Designing a minibinder against a Sphingomonas PilZ domain-containing protein

How does a small helical protein grip a surface where exposed nonpolar side chains lie between charges of both signs? It has to cover the greasy ground while giving nearby polar groups something in return for the water they lose. That is the problem posed by our target, a PilZ domain-containing protein from Sphingomonas.

Target sequence: MLSGPDEEDETGGDTGSGAALRRLADRDRRAGRRHATVLLIGRVMHADRGSICLVHDISTVGLKARFTTLPALGETLEIKVRGMPLLRATVRWVDGFHAGVDFDEPHVIDPVFATRDAAGMIARSPRFVVSAPVRLNVEGYWYAARLVDISTGGAKLEVAPSLCEHFSQGQAAQLVVDPGGLAIFAAICWRRGNRFGLRFVAPLSLVTLSRVLESNPDCQVPIPPPRGLATTTGD

Starting binder: QDDDDDDDDEWDGMSISERFQEMLRILLRFFGKQLERFLERLQENPNSGESSEELMRPLERFLRQMQRQFAQALRQFLEQLREAQ

Modelled complex:
């Protein structure tokens, strides 16, 4: 097969300097795993189910991650991480719940570190839709709220409209996700009406985020990014 | 940005030292408000406790709660660092 990214296939009709292209590809491989040690959560699609991973290293040709669902050697996956297009990949090795995957084609990884992605949108950690009751402590008082979405870095909450005057940007808060007691410290980073955003003081661990997602079955369907007034196709 | 929470991802550009300092700043602000509310409750009921035990019990519970919550926040931060290994 002539189509592997690591094999540097050339389609017919290429009239350019093939030697120059091979030299560039060879340089990238030698240089080459220009990977960075990162801490990024990824959304993983296995055939027709989803899960999450924590990306530890990423390069132009692949990534290494810890997966919450055991990957199989040779399995094809789709992975979404901040700043990157959807990454189609094949599992190259597995060691427990850690695995390395090779991308179907090379990708520039600089967008992982940028404030904006290739489409000009603010680069973001993946968000997971949840619908769960939570409690929030602000200014020494407890409030009932609803978790709307969550990522490793933050959450969006909704409160009854009569409560919204109690919250403003800059306040410190403690979020409690369930009665059994995951407590998360945060700052309120914005408020619009009866909704507001929290920025966590530290990214949530993969275990913590996975437990929130597993206890909320409705959170398995991600919300598409806002597109102005465009209609979303999923629920 | 109407409902968008762009600010929740700004941690991605901070060093570990910067993230730790920001965590401490937020925790101190949070616990400062907790203490302020505790003191306001004491001032609203200046004669509520006639023994030192009745005054000290609420303070001891408050301090224990603060200690547990701080330790939990620190543990969560350290857990994130361990998972990066």
């Amino acid at each position: 097969m002539l189509s592997g990214p690591d094999e540097e296939d050339e389609t017919g009709g290429d009239t350019g300097s093939g030697a120059a292209l091979r030299r560039l590809a060879d340089r990238d491989r030698r240089a080459g795993r220009r990977h960075a040690t990162v801490l990024l959560i990824g959304r993983v699609m296995h055939a027709d189910r989803g899960s999450i991973c924590l990306v530890h290293d990423i390069s132009t040709v692949g990534l290494k991650a810890r997966f919450t669902t055991l990957p199989a050697l040779g399995e094809t996956l789709e992975i979404k991480v901040r700043g990157m297009p959807l990454l189609r990949a094949t599992v190259r090795w597995v060691d427990g719940f850690h695995a390395g995957v090779d991308f179907d084609e090379p990708h520039v990884i600089d967008p992982v570190f940028a404030t904006r992605d290739a489409a000009g949108m603010i680069a973001r950690s993946p968000r997971f839709v949840v619908s769960a009751p939570v409690r929030l402590n602000v200014e020494g008082y407890w409030y009932a709220a609803r978790l709307v979405d969550i990522s490793t870095g933050g959450a969006k909450l909704e409160v009854a409209p009569s409560l919204c005057e109690h919250f403003s940007q800059g306040q410190a808060a403690q979020l409690v996700v369930d009665p059994g007691g995951l407590a998360i410290f945060a700052a309120i980073c914005w408020r619009r009406g009866n909704r507001f955003g929290l920025r966590f003081v530290a990214p949530l661990s993969l275990v913590t985020l996975s437990r929130v997602l597993e206890s909320n079955p409705d959170c398995q369907v991600p919300i598409p990014p806002p597109r102005g007034l465009a209609t979303t196709t999923g629920d | 940005q109407d409902d968008d929470d762009d600010d929740d991802d700004e941690w991605d550009g901070m060093s570990i030292s910067e993230r730790f300092q920001e965590m401490l700043r937020i925790l101190l602000r949070f616990f400062g408000k907790q203490l302020e509310r505790f003191l306001e409750r004491l001032q609203e009921n200046p004669n509520s406790g006639e023994s030192s035990e009745e005054l000290m019990r609420p303070l001891e519970r408050f301090l224990r709660q603060m200690q547990r919550q701080f330790a939990q926040a620190l543990r969560q931060f350290l857990e994130q660092l361990r998972e990066a290994q």

All structures and binding effects here come from computation rather than measurement. The 85-residue binder meets the target with an acidic opening loop and two helices. Each variant is built on the reference, the best design so far, and compared with it. Substitutions are always in the binder, and target residues are marked as such.

1. Does D4→G/R37→E weaken binding? Result: Yes, predicted binding falls sharply. In the reference, D4 in the loop only grazes target W190, but R37 in the first helix forms a salt bridge with target E139 and lies against G140 and Y141 beside it. The variant cannot be placed reliably. Repulsion between glutamates is a plausible cause, though the glycine may contribute.

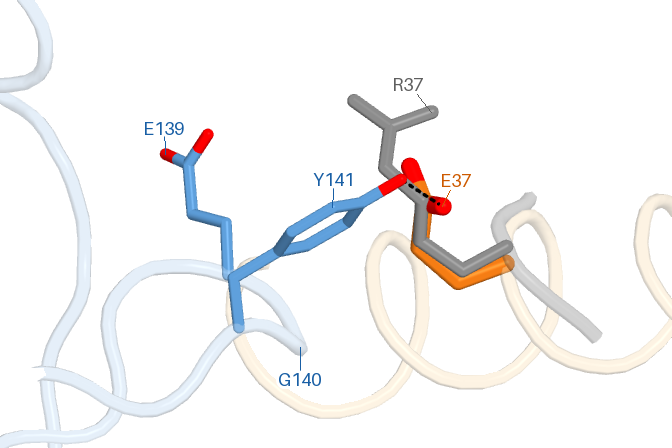
R37→E is shown with the old side chain gray, the new one orange, and target E139, G140 and Y141 blue. The close-ups each come from a single predicted structure, whose polar contacts are dashed; the text follows the consensus of the predictions, so the two can differ.

2. True or false: with D7→N/E10→F/E22→Y, the binder no longer binds as well as the reference. Result: False; it is predicted to bind about as well. E10 and E22 give up salt bridges to target R199. In a shifted pose, both new rings reach target G170, and N7 hydrogen-bonds to target W190. Gains and losses seem to cancel, and the reference stays.

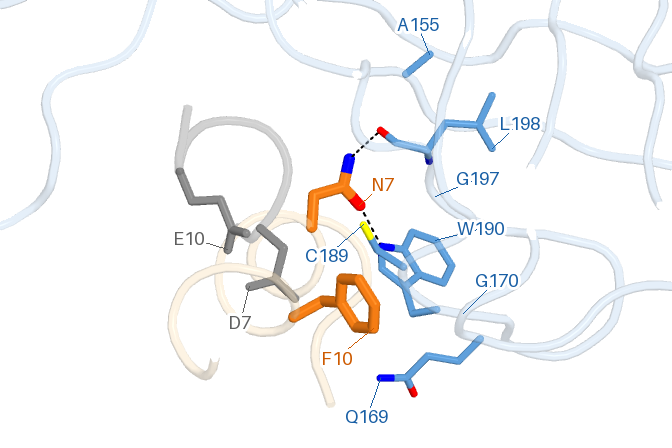
D7→N/E10→F is shown near target Q169, G170, C189 and W190.

3. Say whether R19→E/K33→R/R37→Y raises binding. Result: It doesn't; it lowers predicted binding. R19 hardly reaches the target, whereas K33 and R37 both pair with target E139. Arginine preserves the charge at 33, but tyrosine removes it at 37. That makes position 37 a suspect, although there is no dependable pose to check.

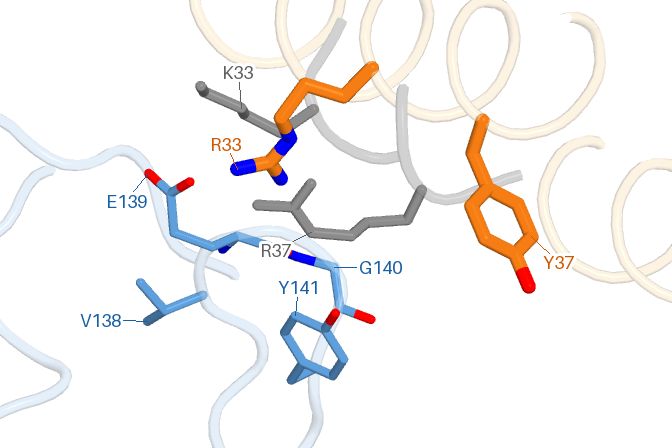
K33→R/R37→Y is laid onto the reference pose beside target E139, G140 and Y141.

4. Does D7→S/L27→K/A73→L weaken the interaction between binder and target? Result: Yes, the modelled interaction is much weaker. D7 originally touches target C189, while L27 and A73 converge on target F185 from different helices. The new arrangement is uncertain, but lysine would bring charge against a nonpolar ring, and leucine could crowd it.

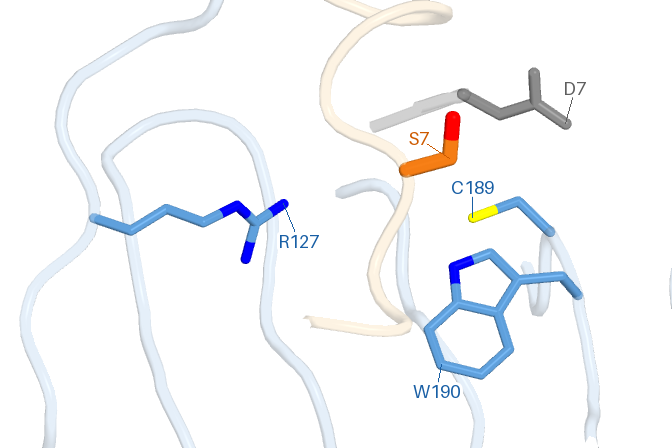
D7→S is laid onto the reference pose near target R127, C189 and W190.

5. Would R37→K/E40→S be considered an affinity-maturing change? Result: No, it erodes predicted affinity. Lysine still lies against target G140 and Y141 but loses arginine's bonds to target E139, and serine gives up a faint contact with target Y141. Positive charge alone may not suffice at 37, though the two substitutions are not separated.

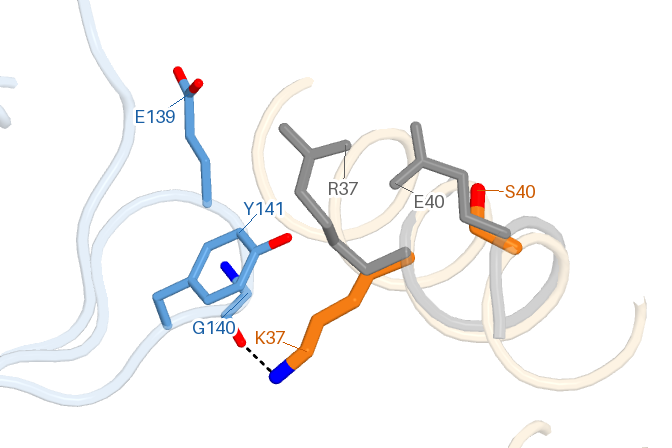
R37→K/E40→S is shown beside target E139, G140 and Y141.

6. Does D6→Y/W11→M weaken binding? Result: No, computed binding looks unaffected. Loop position 6 stays peripheral. W11 spans target R199, F200 and V201, whereas methionine touches only the arginine. A new hydrogen bond from R37 to target Y141 may offset the loss. Neither substitution is kept.

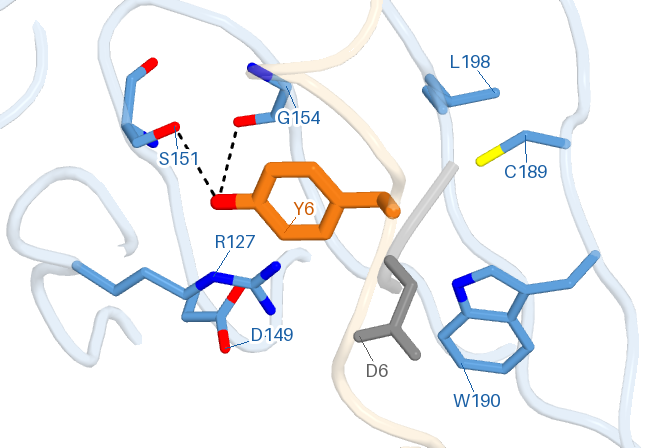
D6→Y is shown near target R127, C189 and W190, with the old binder laid onto the new pose.

7. True or false: Q72→R/Q80→I leaves the binder weaker than the reference. Result: False; predicted binding is about equal. In the second helix, position 72 goes from marginal contact to nothing steady, and isoleucine rests on target P203 as glutamine does. The pose shifts without evident benefit, so the reference stands.

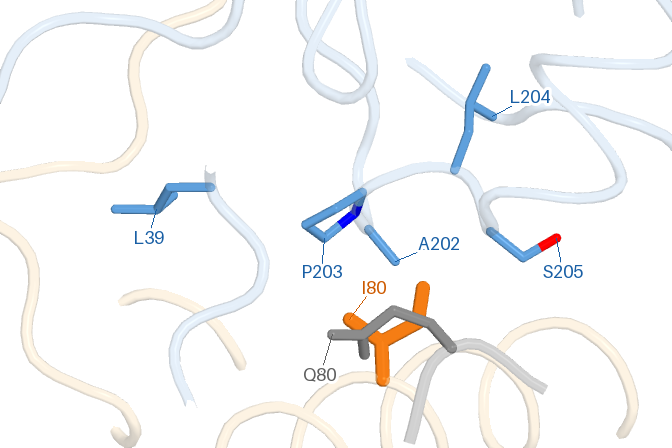
Q80→I is shown beside target A202, P203 and S205.

8. Say whether D4→E/Q80→L raises binding. Result: It doesn't; predicted binding is flat, and the variant is set aside. E4 only brushes target K156, and leucine keeps the contact with target P203. With two nonpolar replacements giving no evident gain, position 80 seems tolerant of either chemistry.

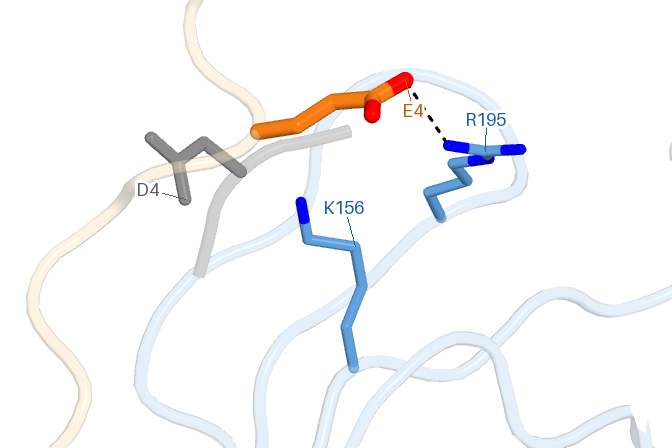
D4→E is shown near target K156 and R195, with the old binder laid onto the new pose.

9. Does L27→Q/Q34→H/A73→V weaken the interaction? Result: Yes, the predicted loss is large. Q34 originally hydrogen-bonds to target N137, and no trustworthy pose shows whether histidine can do so. As in variant 4, position 27 turns polar while 73 grows, suggesting that the fit around target F185 is again disturbed.

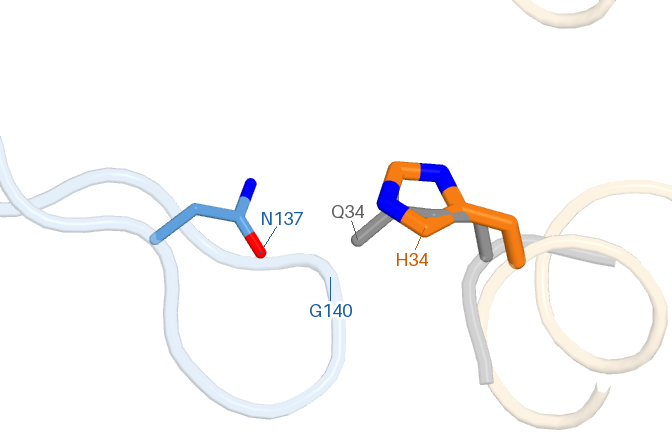
Q34→H is shown beside target N137 and G140.

10. Would D3→Q/W11→D/A73→W count as affinity-maturing? Result: No, computed affinity declines. D3 is peripheral, but aspartate at 11 removes a broad ring from target R199, F200 and V201, and tryptophan at 73 puts great bulk beside target F185. Either could hurt, and the variant's placement is too uncertain to decide.

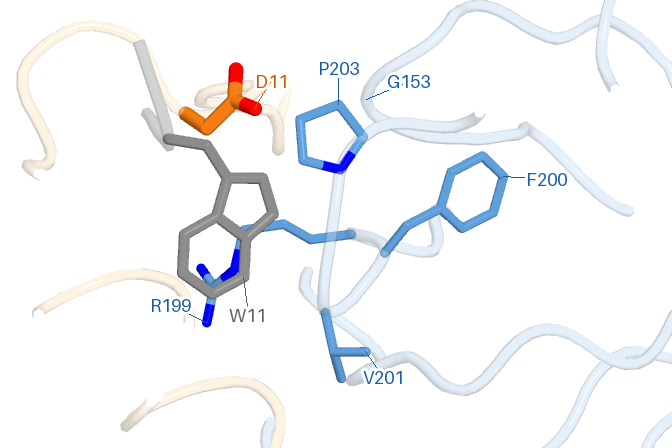
W11→D is laid onto the reference pose near target R199, F200 and V201.

11. Does I26→T/F31→L/K33→A weaken binding? Result: Yes, modelled binding drops steeply. In the reference, I26 covers target A172, A187 and V201, F31 meets target F185, and K33 pairs with target E139. No convincing pose emerges, but shrinking all three side chains probably loosens the first helix along its binding face.

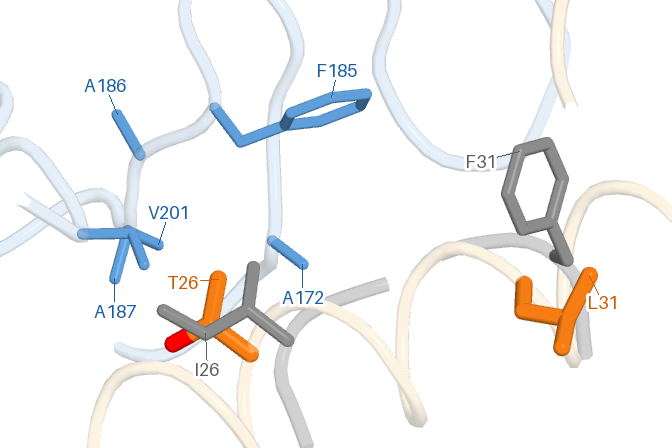
I26→T/F31→L is shown with target A172, F185, A187 and V201.

12. True or false: with M23→L/F31→H, the binder no longer matches the reference. Result: True, it is expected to bind less well. Leucine still touches target V201 and histidine still touches target F185, so the contacts do not explain the decline. Perhaps the more polar histidine is a poorer partner for that ring.

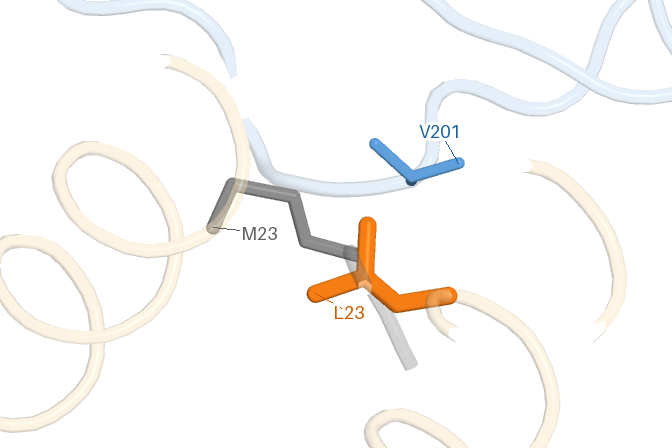
M23→L is shown beside target V201.

13. Say whether D7→N/Q34→N/Q69→D raises binding. Result: It does, in the prediction, and this variant becomes the reference. N7 keeps target C189 and adds target R199. The shorter N34 preserves the hydrogen bond to target N137, while D69 stays against target F185 but loses a hydrogen bond to target Q174. These contacts give no clear explanation, and no substitution can take the credit alone.

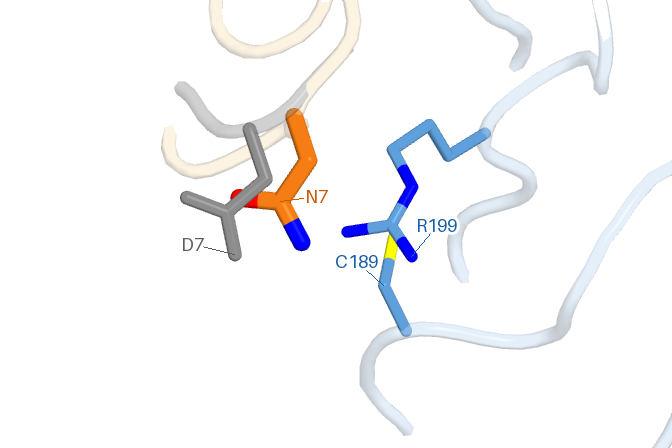
D7→N is shown beside target C189 and R199.

14. Does I26→R/K33→P/R37→A weaken the interaction? Result: Yes, the computed interaction is far weaker, and the reference is unchanged. In a shifted pose, R26 leaves target A172 and A187 and brings its positive charge close to target R199. Positions 33 and 37 lose their hold on the target stretch from E139 to Y141, and proline may also distort the helix.

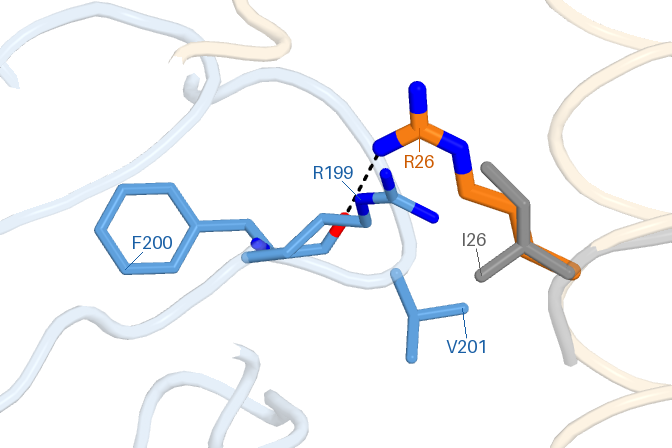
I26→R is shown near target R199, F200 and V201, with the old binder laid onto the new pose.

15. Would E10→F/E22→Y be considered affinity-maturing? Result: Yes, predicted affinity rises, and both are kept. Salt bridges to target R199 give way to packing, F10 against that arginine and Y22 against target V201. An aromatic face can suit both partners. Variant 2 places the same rings differently, without gain, and differs only in lacking Q34→N/Q69→D, so the benefit appears to depend on that background.

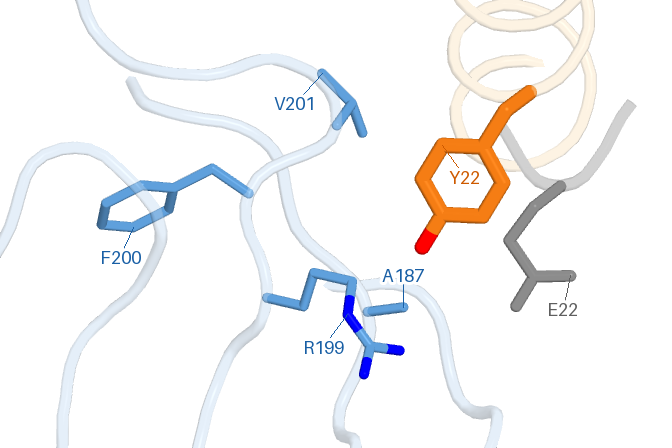
E22→Y is shown near target A187, R199, F200 and V201.

The best design overall is variant 15, which carries D7→N/E10→F/E22→Y/Q34→N/Q69→D and is predicted to bind far better than the start.

Final sequence: QDDDDDNDDFWDGMSISERFQYMLRILLRFFGKNLERFLERLQENPNSGESSEELMRPLERFLRQMQRDFAQALRQFLEQLREAQ

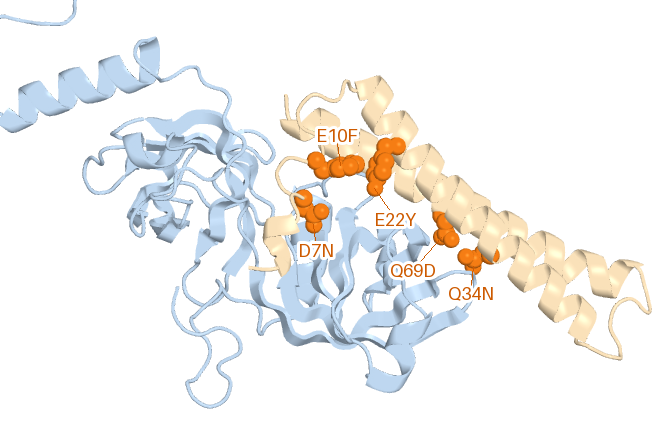
The final complex shows the target in pale blue, the binder in pale orange, and side chains that differ from the start as orange spheres.

So what does this target want? The predictions favor a nonpolar centre, with I26 over target A172, A187 and V201, and with L27, F30, F31 and a small A73 around target F185. Beside it they favor an amide at 34 for target N137, K33 near target E139, and arginine at 37 against target G140 and Y141. With N7, N34 and D69 present, they prefer aromatics to glutamates at 10 and 22, against target R199 and V201. Positions 6, 72 and 80 look tolerant.

The predictions argue against polarity or charge at 26 and 27, extra bulk at 73, and replacing F31 or R37. Each warning rests on substitutions made in groups, so it remains an inference for any single position.